Nanobody mutations against a Volucribacter NAD(P)-binding domain

The starting design is a nanobody that sits against a largely hydrophobic, helical patch on an NAD(P)-binding domain-containing protein from Volucribacter. Structures and binding effects here are a prediction model's estimates, presumably reasonable but not measured. Residues are numbered sequentially along each chain, without an antibody numbering scheme.

Target, possibly one domain of the protein: MVAYVREQARLPLQQANLTVIEGTLQQTSHLAKALQRCTAVLCCLGTHQLRKVQFMQEHLPLLAQAMQLASVNRLILLSAFGVGQSYAKANGLAKLAYRTLVKSVYQDKALSEQALAKTDLTTTLILPTVLNLAPLSDQVMVKPLTQVASVNGLAKVGRTNVAKAMLDCVTDKQSIGQQLVVAPAEAVRYRACT

Starting nanobody: QVQLQESGGGLVQAGGSLRLSCAASGSDSRIPGMGWYRQAPGKEREFVAAIIRGIYTGYADSVKGRFTISRDNAKNTVYLQMNSLKPEDTAVYYCAVVLYDGGLEQYWGQGTQVTVSS

Co-folded model of the target and the binder:
Amino acid sequence: MVAYVREQARLPLQQANLTVIEGTLQQTSHLAKALQRCTAVLCCLGTHQLRKVQFMQEHLPLLAQAMQLASVNRLILLSAFGVGQSYAKANGLAKLAYRTLVKSVYQDKALSEQALAKTDLTTTLILPTVLNLAPLSDQVMVKPLTQVASVNGLAKVGRTNVAKAMLDCVTDKQSIGQQLVVAPAEAVRYRACT
Amino acid sequence: QVQLQESGGGLVQAGGSLRLSCAASGSDSRIPGMGWYRQAPGKEREFVAAIIRGIYTGYADSVKGRFTISRDNAKNTVYLQMNSLKPEDTAVYYCAVVLYDGGLEQYWGQGTQVTVSS
């Protein structure tokens, strides 16, 4: 596994199967060289900014450019439930937060993902609810957005479960082009079959 | 972590009024979102009202025009004025807060019982 990190990221892991490369996304050739041995990219970029956010719009095109140079086309992108088409399936408090508190962050993600759809990358979008540090649970669902009717968008889901969902997509051809909701099972209502 | 204390619940006749309060403490930053959910026996917890950044409000359709949410930013306290109460409003009312720290986070209070008699 190759971890491409900025100097500000604290990555205390030292593993024989882990290569850590320090750099920025603006270093396009450096990033492309780091990707040459990879078959997929797991993108977990994010920002703590809440206002006038353009972070994903600025950074995702740089990642896509480096991926193209390295001939790596598989992207598993960590987004968020409530971004884009998933907004309509959220509960009322979550919807209010999405259109106010995190509006700029979520618009940035939505616009960057729309621009990404115009590329030749084979992308899966991962749409978790609220992340926490809970251990891996079998009570977490991973389902295409089209198969869910509604979601409590403020329910908590463990980062470990989200990481597993992202890793599972690397070898899952059925996940290509999908938006996968990752949420505790009790937070999700499914479409009626009748 | 964030501690939430609800008050103001009780028994009231249909058509009456109650005012719920929820004070938030134990946060080292301003809490941008505060609101209320409720849960009647045998039912799912449902959204009632919220206020974000002290100015953006949202209400469930079932309470629009009867309930008013407000906030005292200095006290980190949210209020729910409940007028024209109906027996269907009988539930445990939970205070909720929403904040952002690299993602949305939500915390719940212990709840306060509201009972509306016919």
């Amino acid at each position: 596994m190759v971890a491409y990190v900025r100097e500000q990221a604290r990555l205390p892991l030292q593993q024989a199967n882990l290569t850590v490369i320090e750099g920025t996304l603006q270093q396009t050739s450096h990033l492309a060289k780091a990707l040459q041995r990879c078959t997929a990219v797991l993108c977990c970029l994010g920002t703590h900014q809440l206002r006038k956010v353009q972070f994903m719009q600025e950074h995702l095109p740089l990642l896509a450019q480096a991926m193209q140079l390295a001939s790596v086309n598989r992207l598993i992108l960590l987004s968020a439930f409530g971004v884009g088409q998933s907004y309509a399936k959220a509960n009322g408090l979550a919807k209010l937060a999405y259109r106010t508190l995190v509006k700029s962050v979520y618009q940035d993600k939505a616009l960057s993902e729309q621009a990404l759809a115009k590329t030749d990358l084979t992308t899966t979008l991962i749409l978790p609810t609220v992340l926490n540090l809970a251990p891996l649970s079998d009570q977490v669902m991973v389902k295409p957005l089209t198969q869910v009717a509604s979601v409590n968008g403020l329910a908590k889901v463990g980062r470990t479960n989200v990481a597993k969902a992202m890793l599972d997509c690397v070898t899952d051809k059925q996940s290509i082009g999908q938006q996968l909701v990752v949420a505790p099972a009790e937070a999700v209502r499914y479409r009626a079959c009748t | 972590q964030v501690q939430l204390q609800e008050s103001g619940g009780g028994l009231v006749q249909a058509g009456g009024s109650l005012r719920l309060s929820c004070a938030a403490s134990g946060s080292d930053s301003r809490i941008p979102g505060m609101g209320w959910y409720r849960q009647a026996p045998g039912k799912e917890r449902e959204f009632v009202a919220a206020i974000i950044r002290g100015i953006y409000t949202g209400y469930a359709d079932s309470v629009k025009g009867r309930f008013t949410i407000s906030r005292d930013n200095a006290k980190n306290t949210v209020y729910l004025q409940m007028n024209s109460l109906k027996p269907e409003d009988t539930a445990v009312y939970y205070c909720a807060v929403v904040l952002y720290d690299g993602g949305l986070e939500q915390y719940w209070g212990q709840g306060t019982q509201v009972t509306v008699s016919s």

The binder's CDR1 and CDR2 lie along the target's helical stretch from Leu93 to Leu101, while CDR3 spans from the target's His48 loop to its Leu154. The framework takes part too: Tyr37 and Phe47 touch the target's Leu93, and Glu44 forms a salt bridge with the target's Arg189. Each candidate is made from the best design so far, called the parent, and compared with it. Mutated residues are always the binder's.

The first candidate changes Leu104 to Trp in CDR3, where the leucine rests against the target's Ala97, Tyr98, Val102 and Leu154. This is predicted to impair binding, and the parent stays. The model cannot place the candidate reliably, perhaps because the indole is too bulky for the space.

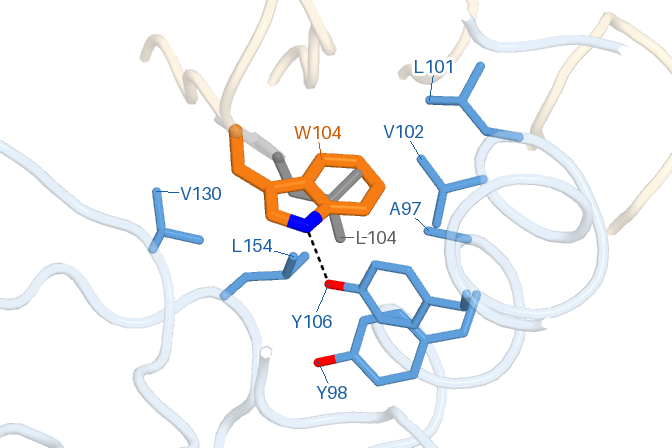
Leu104 to Trp near the target's Tyr98 and Val102, with the old side chain gray, the new one orange and target residues blue. Throughout, dashed lines are the polar contacts of just the one model drawn; the text follows the consensus of the predictions, so the two can differ.

Next, Leu104 to Phe is paired with Leu99 to Met, at a CDR3 position that only grazes the target's Leu101. The pair is predicted to impair binding and is dropped. Placement is again uncertain. An aromatic ring may fit poorly at 104, but the methionine could also contribute.

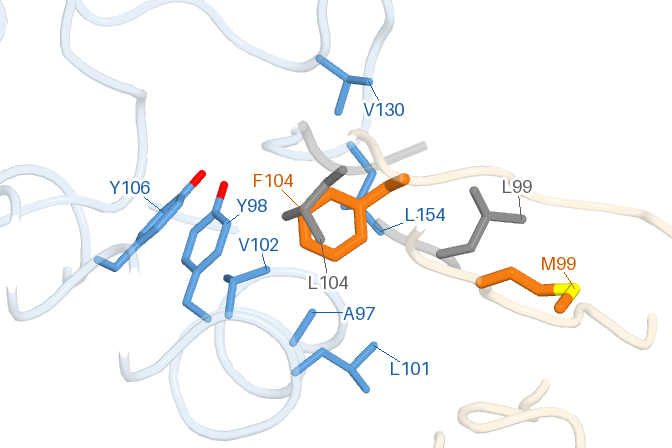
Leu104 to Phe and Leu99 to Met, with the target's Tyr98, Leu101 and Val102.

In CDR1, Pro32 to Lys replaces a residue that touches the target's Leu101. This is predicted to improve binding greatly, and the candidate becomes the parent. Lysine keeps that contact, and the binder's Tyr37 gains a hydrogen bond to the backbone of the target's Leu93. The binder's Tyr100 loses its bond to the target's Thr47 and its contacts with His48 and Leu101. These shifts do not explain so large a gain, though removing a rigid proline may let the loop settle better.

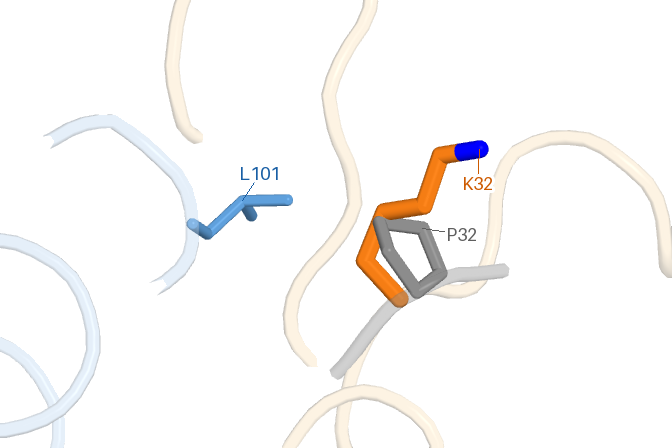
Pro32 to Lys beside the target's Leu101.

Gly58 to Asp adds a side chain at a CDR2 position that just brushes the target's Leu96. The mutation is predicted to improve binding and is carried forward. Aspartate now lies against Leu96 and forms a salt bridge with the target's Arg99. Nearby, the binder's Ile52 gains contact with the target's Leu93 as Phe47 loses it. The charge pairing is the likely benefit.

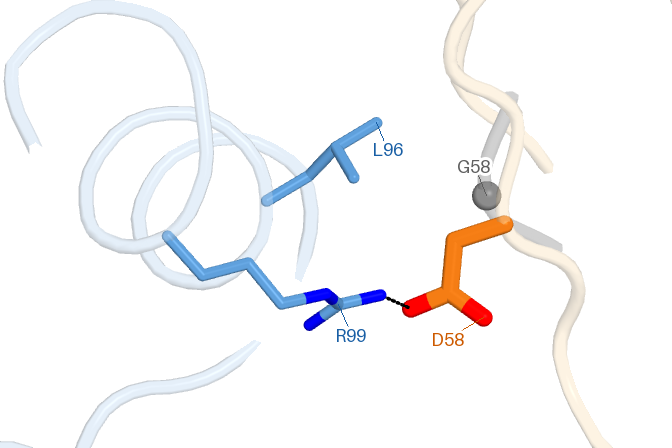
Gly58 to Asp with the target's Leu96 and Arg99.

Gly102 to Ser alters a CDR3 residue in light contact with the target's His48. Predicted binding is essentially unchanged, so the glycine stays. Serine leans on His48 and hydrogen-bonds to it through the backbone, but the starting glycine could make that bond too, so the side chain may add little.

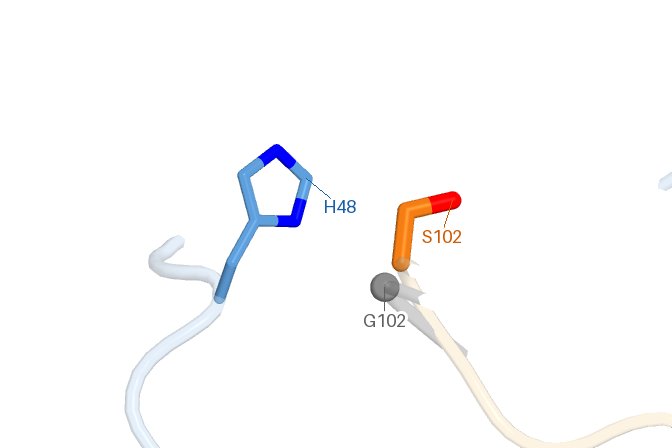
Gly102 to Ser next to the target's His48.

Tyr100 to Lys replaces a CDR3 ring that lies against the target's Leu50 and Val102. This is predicted to impair binding severely and is discarded. No dependable binding position emerges. A flexible, charged chain is probably a poor substitute for a flat ring against these nonpolar residues.

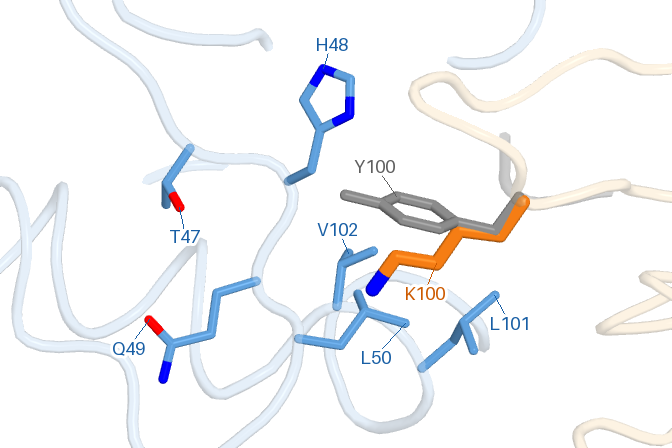
Tyr100 to Lys, overlaid on the parent's pose, with the target's His48, Leu50 and Val102.

Asp58 to Trp exchanges the residue touching the target's Leu96 and paired with its Arg99. The exchange is predicted to impair binding greatly, so aspartate remains. The modelled complex is unreliable. Tryptophan cannot form the salt bridge, and its bulk may also crowd the helix.

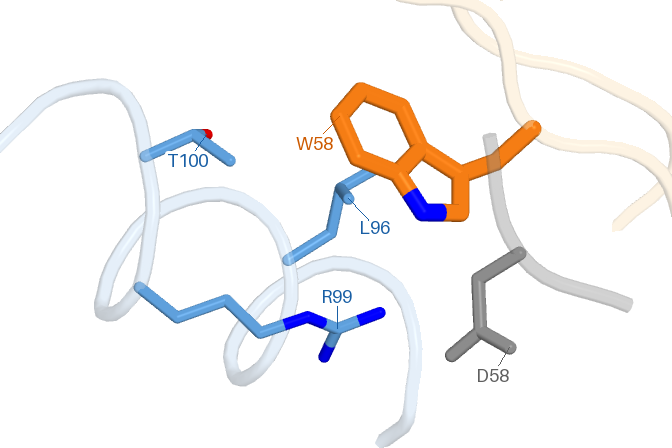
Asp58 to Trp with the target's Leu96, Arg99 and Thr100.

Another candidate combines Arg53 to Ser in CDR2 with Val97 to Ile in CDR3. The arginine contacts the target's Leu101, while the valine is at the fringe of its Leu93. Together they are predicted to impair binding sharply, and neither is kept. Neither new residue holds a consistent target contact. Serine may be too short to cover Leu101, although the effects cannot be separated.

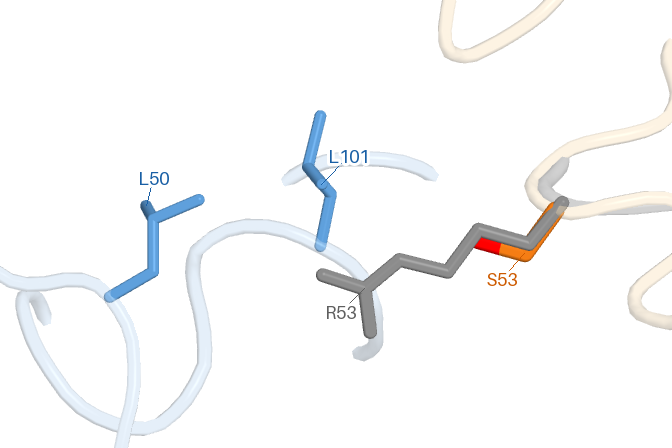
Arg53 to Ser near the target's Leu50 and Leu101.

Arg53 to Leu, at that same Leu101 contact, comes with Gln106 to Val, where the CDR3 glutamine touches the target's Leu154. This combination is predicted to improve binding, and both mutations enter the parent. Leu53 keeps the Leu101 contact. Val106 meets the target's Val130, Leu154 and Lys156, with a backbone hydrogen bond to Lys156.

Elsewhere, the binder's Tyr37 reaches the target's Leu154, Phe47 returns to Leu93, and Tyr100 regains its Thr47 bond. The binder's Asp58 loses the target's Leu96, and Leu104 loses Ala97 and Leu154. Both new side chains plausibly suit their nonpolar neighbors, and removing the arginine may ease repulsion from the target's Arg51, which is close in the starting design. Neither mutation can be credited alone.

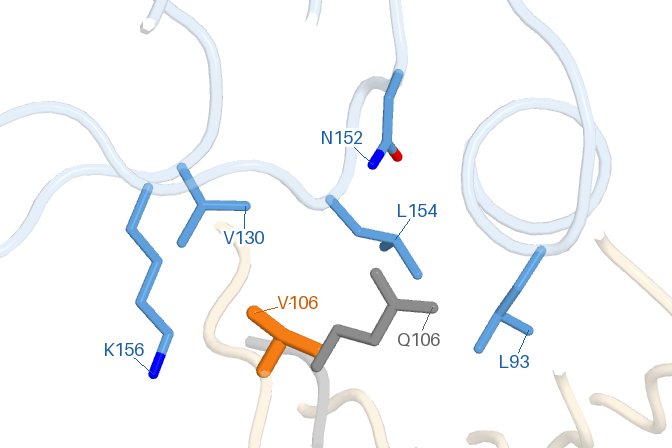
Gln106 to Val with the target's Val130, Leu154 and Lys156.

Ala50 to Ser in CDR2 is tried alongside Leu104 to Val. The alanine sits against the target's Leu93, and the leucine against its Tyr98 and Val102. The pair is predicted to impair binding markedly and is set aside. The model finds no convincing arrangement. A hydroxyl beside Leu93, a shorter reach at 104, or both could be responsible.

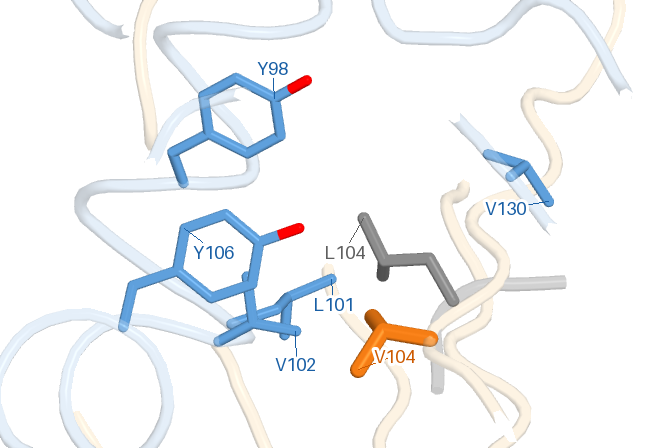
Leu104 to Val near the target's Tyr98 and Val102.

Ile52 to Ser is combined with Ala96 to Arg. In CDR2, the isoleucine contacts the target's Leu93, Leu96, Ala97 and Leu101, while the CDR3 alanine only skims Leu93. These mutations are predicted to impair binding greatly, leaving the parent in place. Without a trustworthy structure the cause is uncertain, but serine would remove nonpolar cover from the helix and arginine would bring a bulky charge near it.

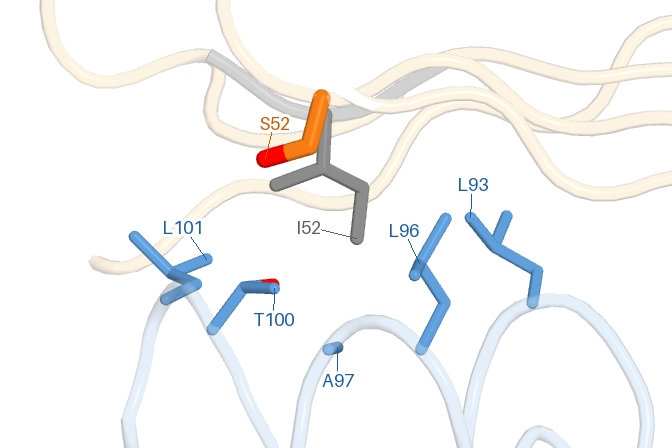
Ile52 to Ser, overlaid on the parent's pose, with the target's Leu93, Leu96, Ala97 and Leu101.

Tyr100 to Arg and Leu104 to Tyr both alter CDR3. Tyr100 now hydrogen-bonds to the backbone of the target's Thr47 and touches its His48, Leu50, Val102 and Val105, while Leu104 meets its Tyr98 and Val102. The candidate is predicted to impair binding severely and is not retained. Its placement is unresolved. Each mutation resembles an earlier unfavorable one, a positive charge at 100 or a ring at 104, so both may contribute.

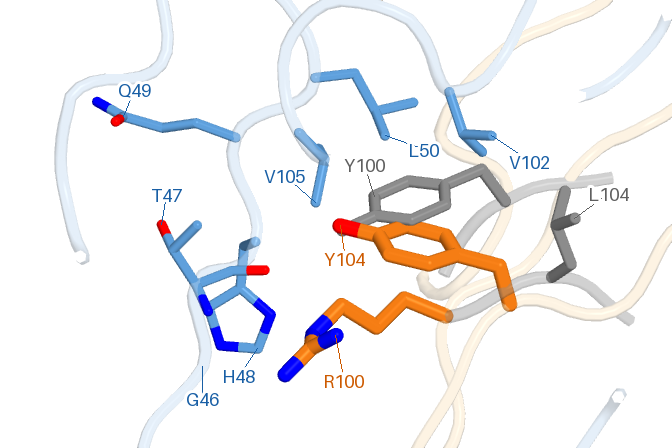
Tyr100 to Arg and Leu104 to Tyr, with the target's His48, Leu50 and Val102.

Tyr100 to His, at the same site, accompanies Glu105 to Leu, a CDR3 position marginally in contact with the target's Val130. This too is predicted to impair binding greatly, and the parent stands. Histidine keeps the target's His48, Leu50 and Val102 but loses Val105 and the Thr47 bond. Leu105 remains peripheral, and the binder's Asp101 loses a hydrogen bond to the target's His48. The smaller ring may fill the site less well, though losing the glutamate could also matter.

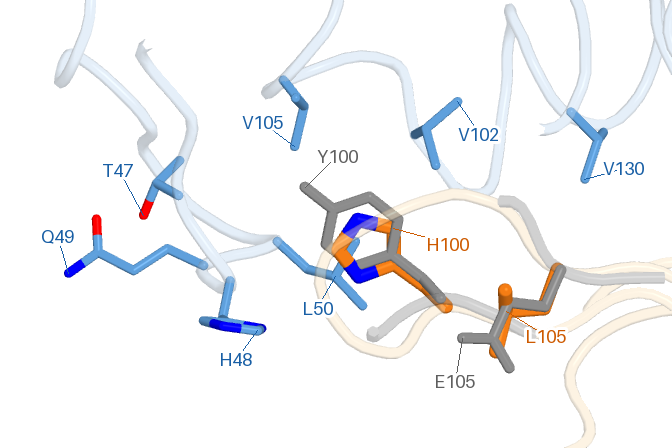
Tyr100 to His and Glu105 to Leu, with the target's Thr47, His48, Val105 and Val130.

Ile52 to Leu reshapes the side chain facing the target's Leu93, Leu96, Ala97 and Leu101, while Leu104 to Ala trims the one facing its Tyr98 and Val102. Jointly they are predicted to impair binding heavily, and both are dropped. The model settles on no clear complex, and either altered fit could be the cause.

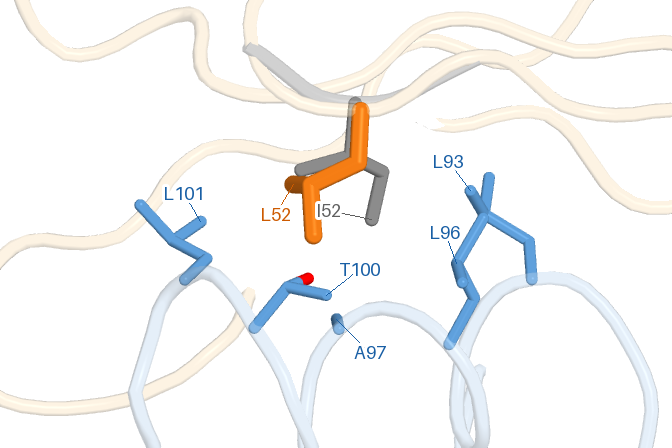
Ile52 to Leu, overlaid on the parent's pose, with the target's Leu93, Leu96, Ala97 and Leu101.

Leu104 to Ala is then tested alone, against the same target residues Tyr98 and Val102. By itself it is predicted to impair binding greatly, so leucine stays. Placement is again unreliable, probably because a methyl group leaves the space unfilled. This could account for the previous result, leaving the effect of leucine at 52 unknown.

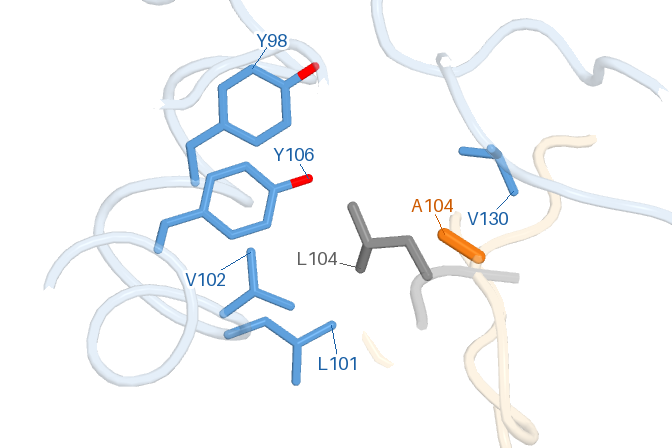
Leu104 to Ala near the target's Tyr98 and Val102.

In CDR2, Thr57 to Val joins Asp58 to Phe. The threonine lightly touches the target's Leu96, and the aspartate pairs with its Arg99. The candidate is predicted to impair binding sharply and is discarded. It yields no credible binding position. As with tryptophan, losing the salt bridge is a likely factor, although the valine's share is unknown.

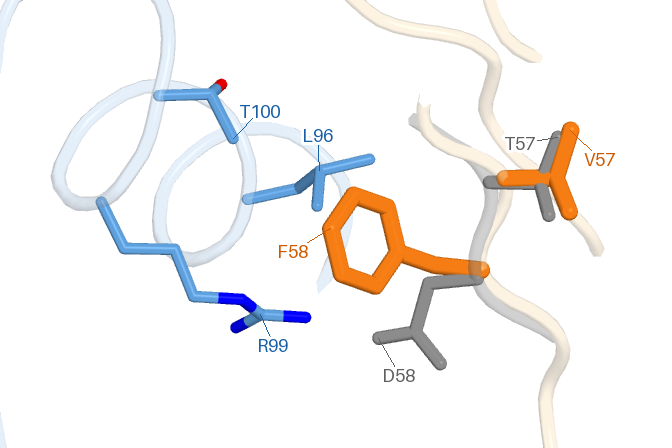
Thr57 to Val and Asp58 to Phe, overlaid on the parent's pose, with the target's Leu96 and Arg99.

Tyr100 to Phe removes only the hydroxyl from the residue that bonds to the target's Thr47 and contacts its His48, Leu50, Val102 and Val105. This is predicted to impair binding, though less than the other replacements here, and tyrosine stays. Phenylalanine keeps the ring contacts but loses the hydrogen bond, suggesting that both ring and hydroxyl are useful.

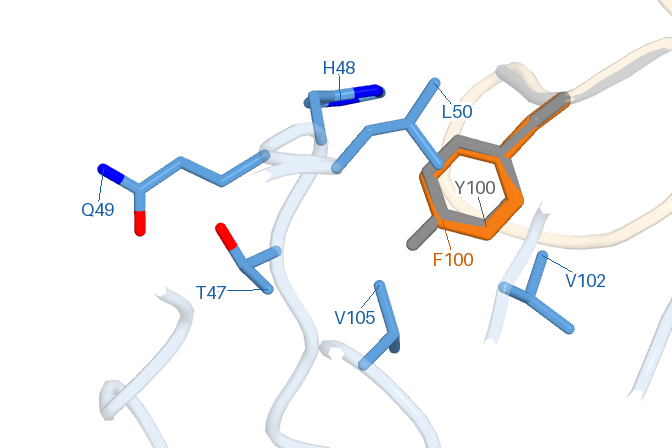
Tyr100 to Phe with the target's Thr47, His48, Leu50, Val102 and Val105.

The best design carries Pro32 to Lys, Arg53 to Leu, Gly58 to Asp and Gln106 to Val. It is predicted to improve binding greatly over the start, and its interface is modelled with confidence.

Final nanobody: QVQLQESGGGLVQAGGSLRLSCAASGSDSRIKGMGWYRQAPGKEREFVAAIILGIYTDYADSVKGRFTISRDNAKNTVYLQMNSLKPEDTAVYYCAVVLYDGGLEVYWGQGTQVTVSS

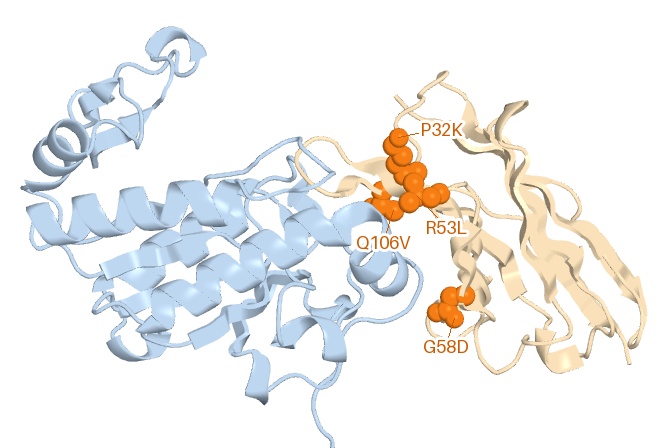
The final complex, with the target pale blue, the binder pale orange and side chains that differ from the start as orange spheres.

Against this target, the predictions favor nonpolar cover for the helical patch from Leu93 to Val102, supplied by the binder's Ala50, Ile52, Leu53, Val98 and Leu104 together with framework Tyr37 and Phe47. Position 104 appears to need leucine's intermediate size, since every candidate with a smaller or aromatic residue there fares worse. At 100 they favor tyrosine, with its ring against the target's Leu50 and Val102 and a hydrogen bond to the Thr47 backbone.

Around that core, the predictions favor aspartate at 58 opposite the target's Arg99, lysine over proline at 32, and valine at 106 beside the target's Val130 and Leu154, the last tested only together with Leu53. They disfavor a positive charge at 100 and aromatic residues at 58. Serine at 50, 52 or 53 also looks risky, though each was tried only alongside another mutation.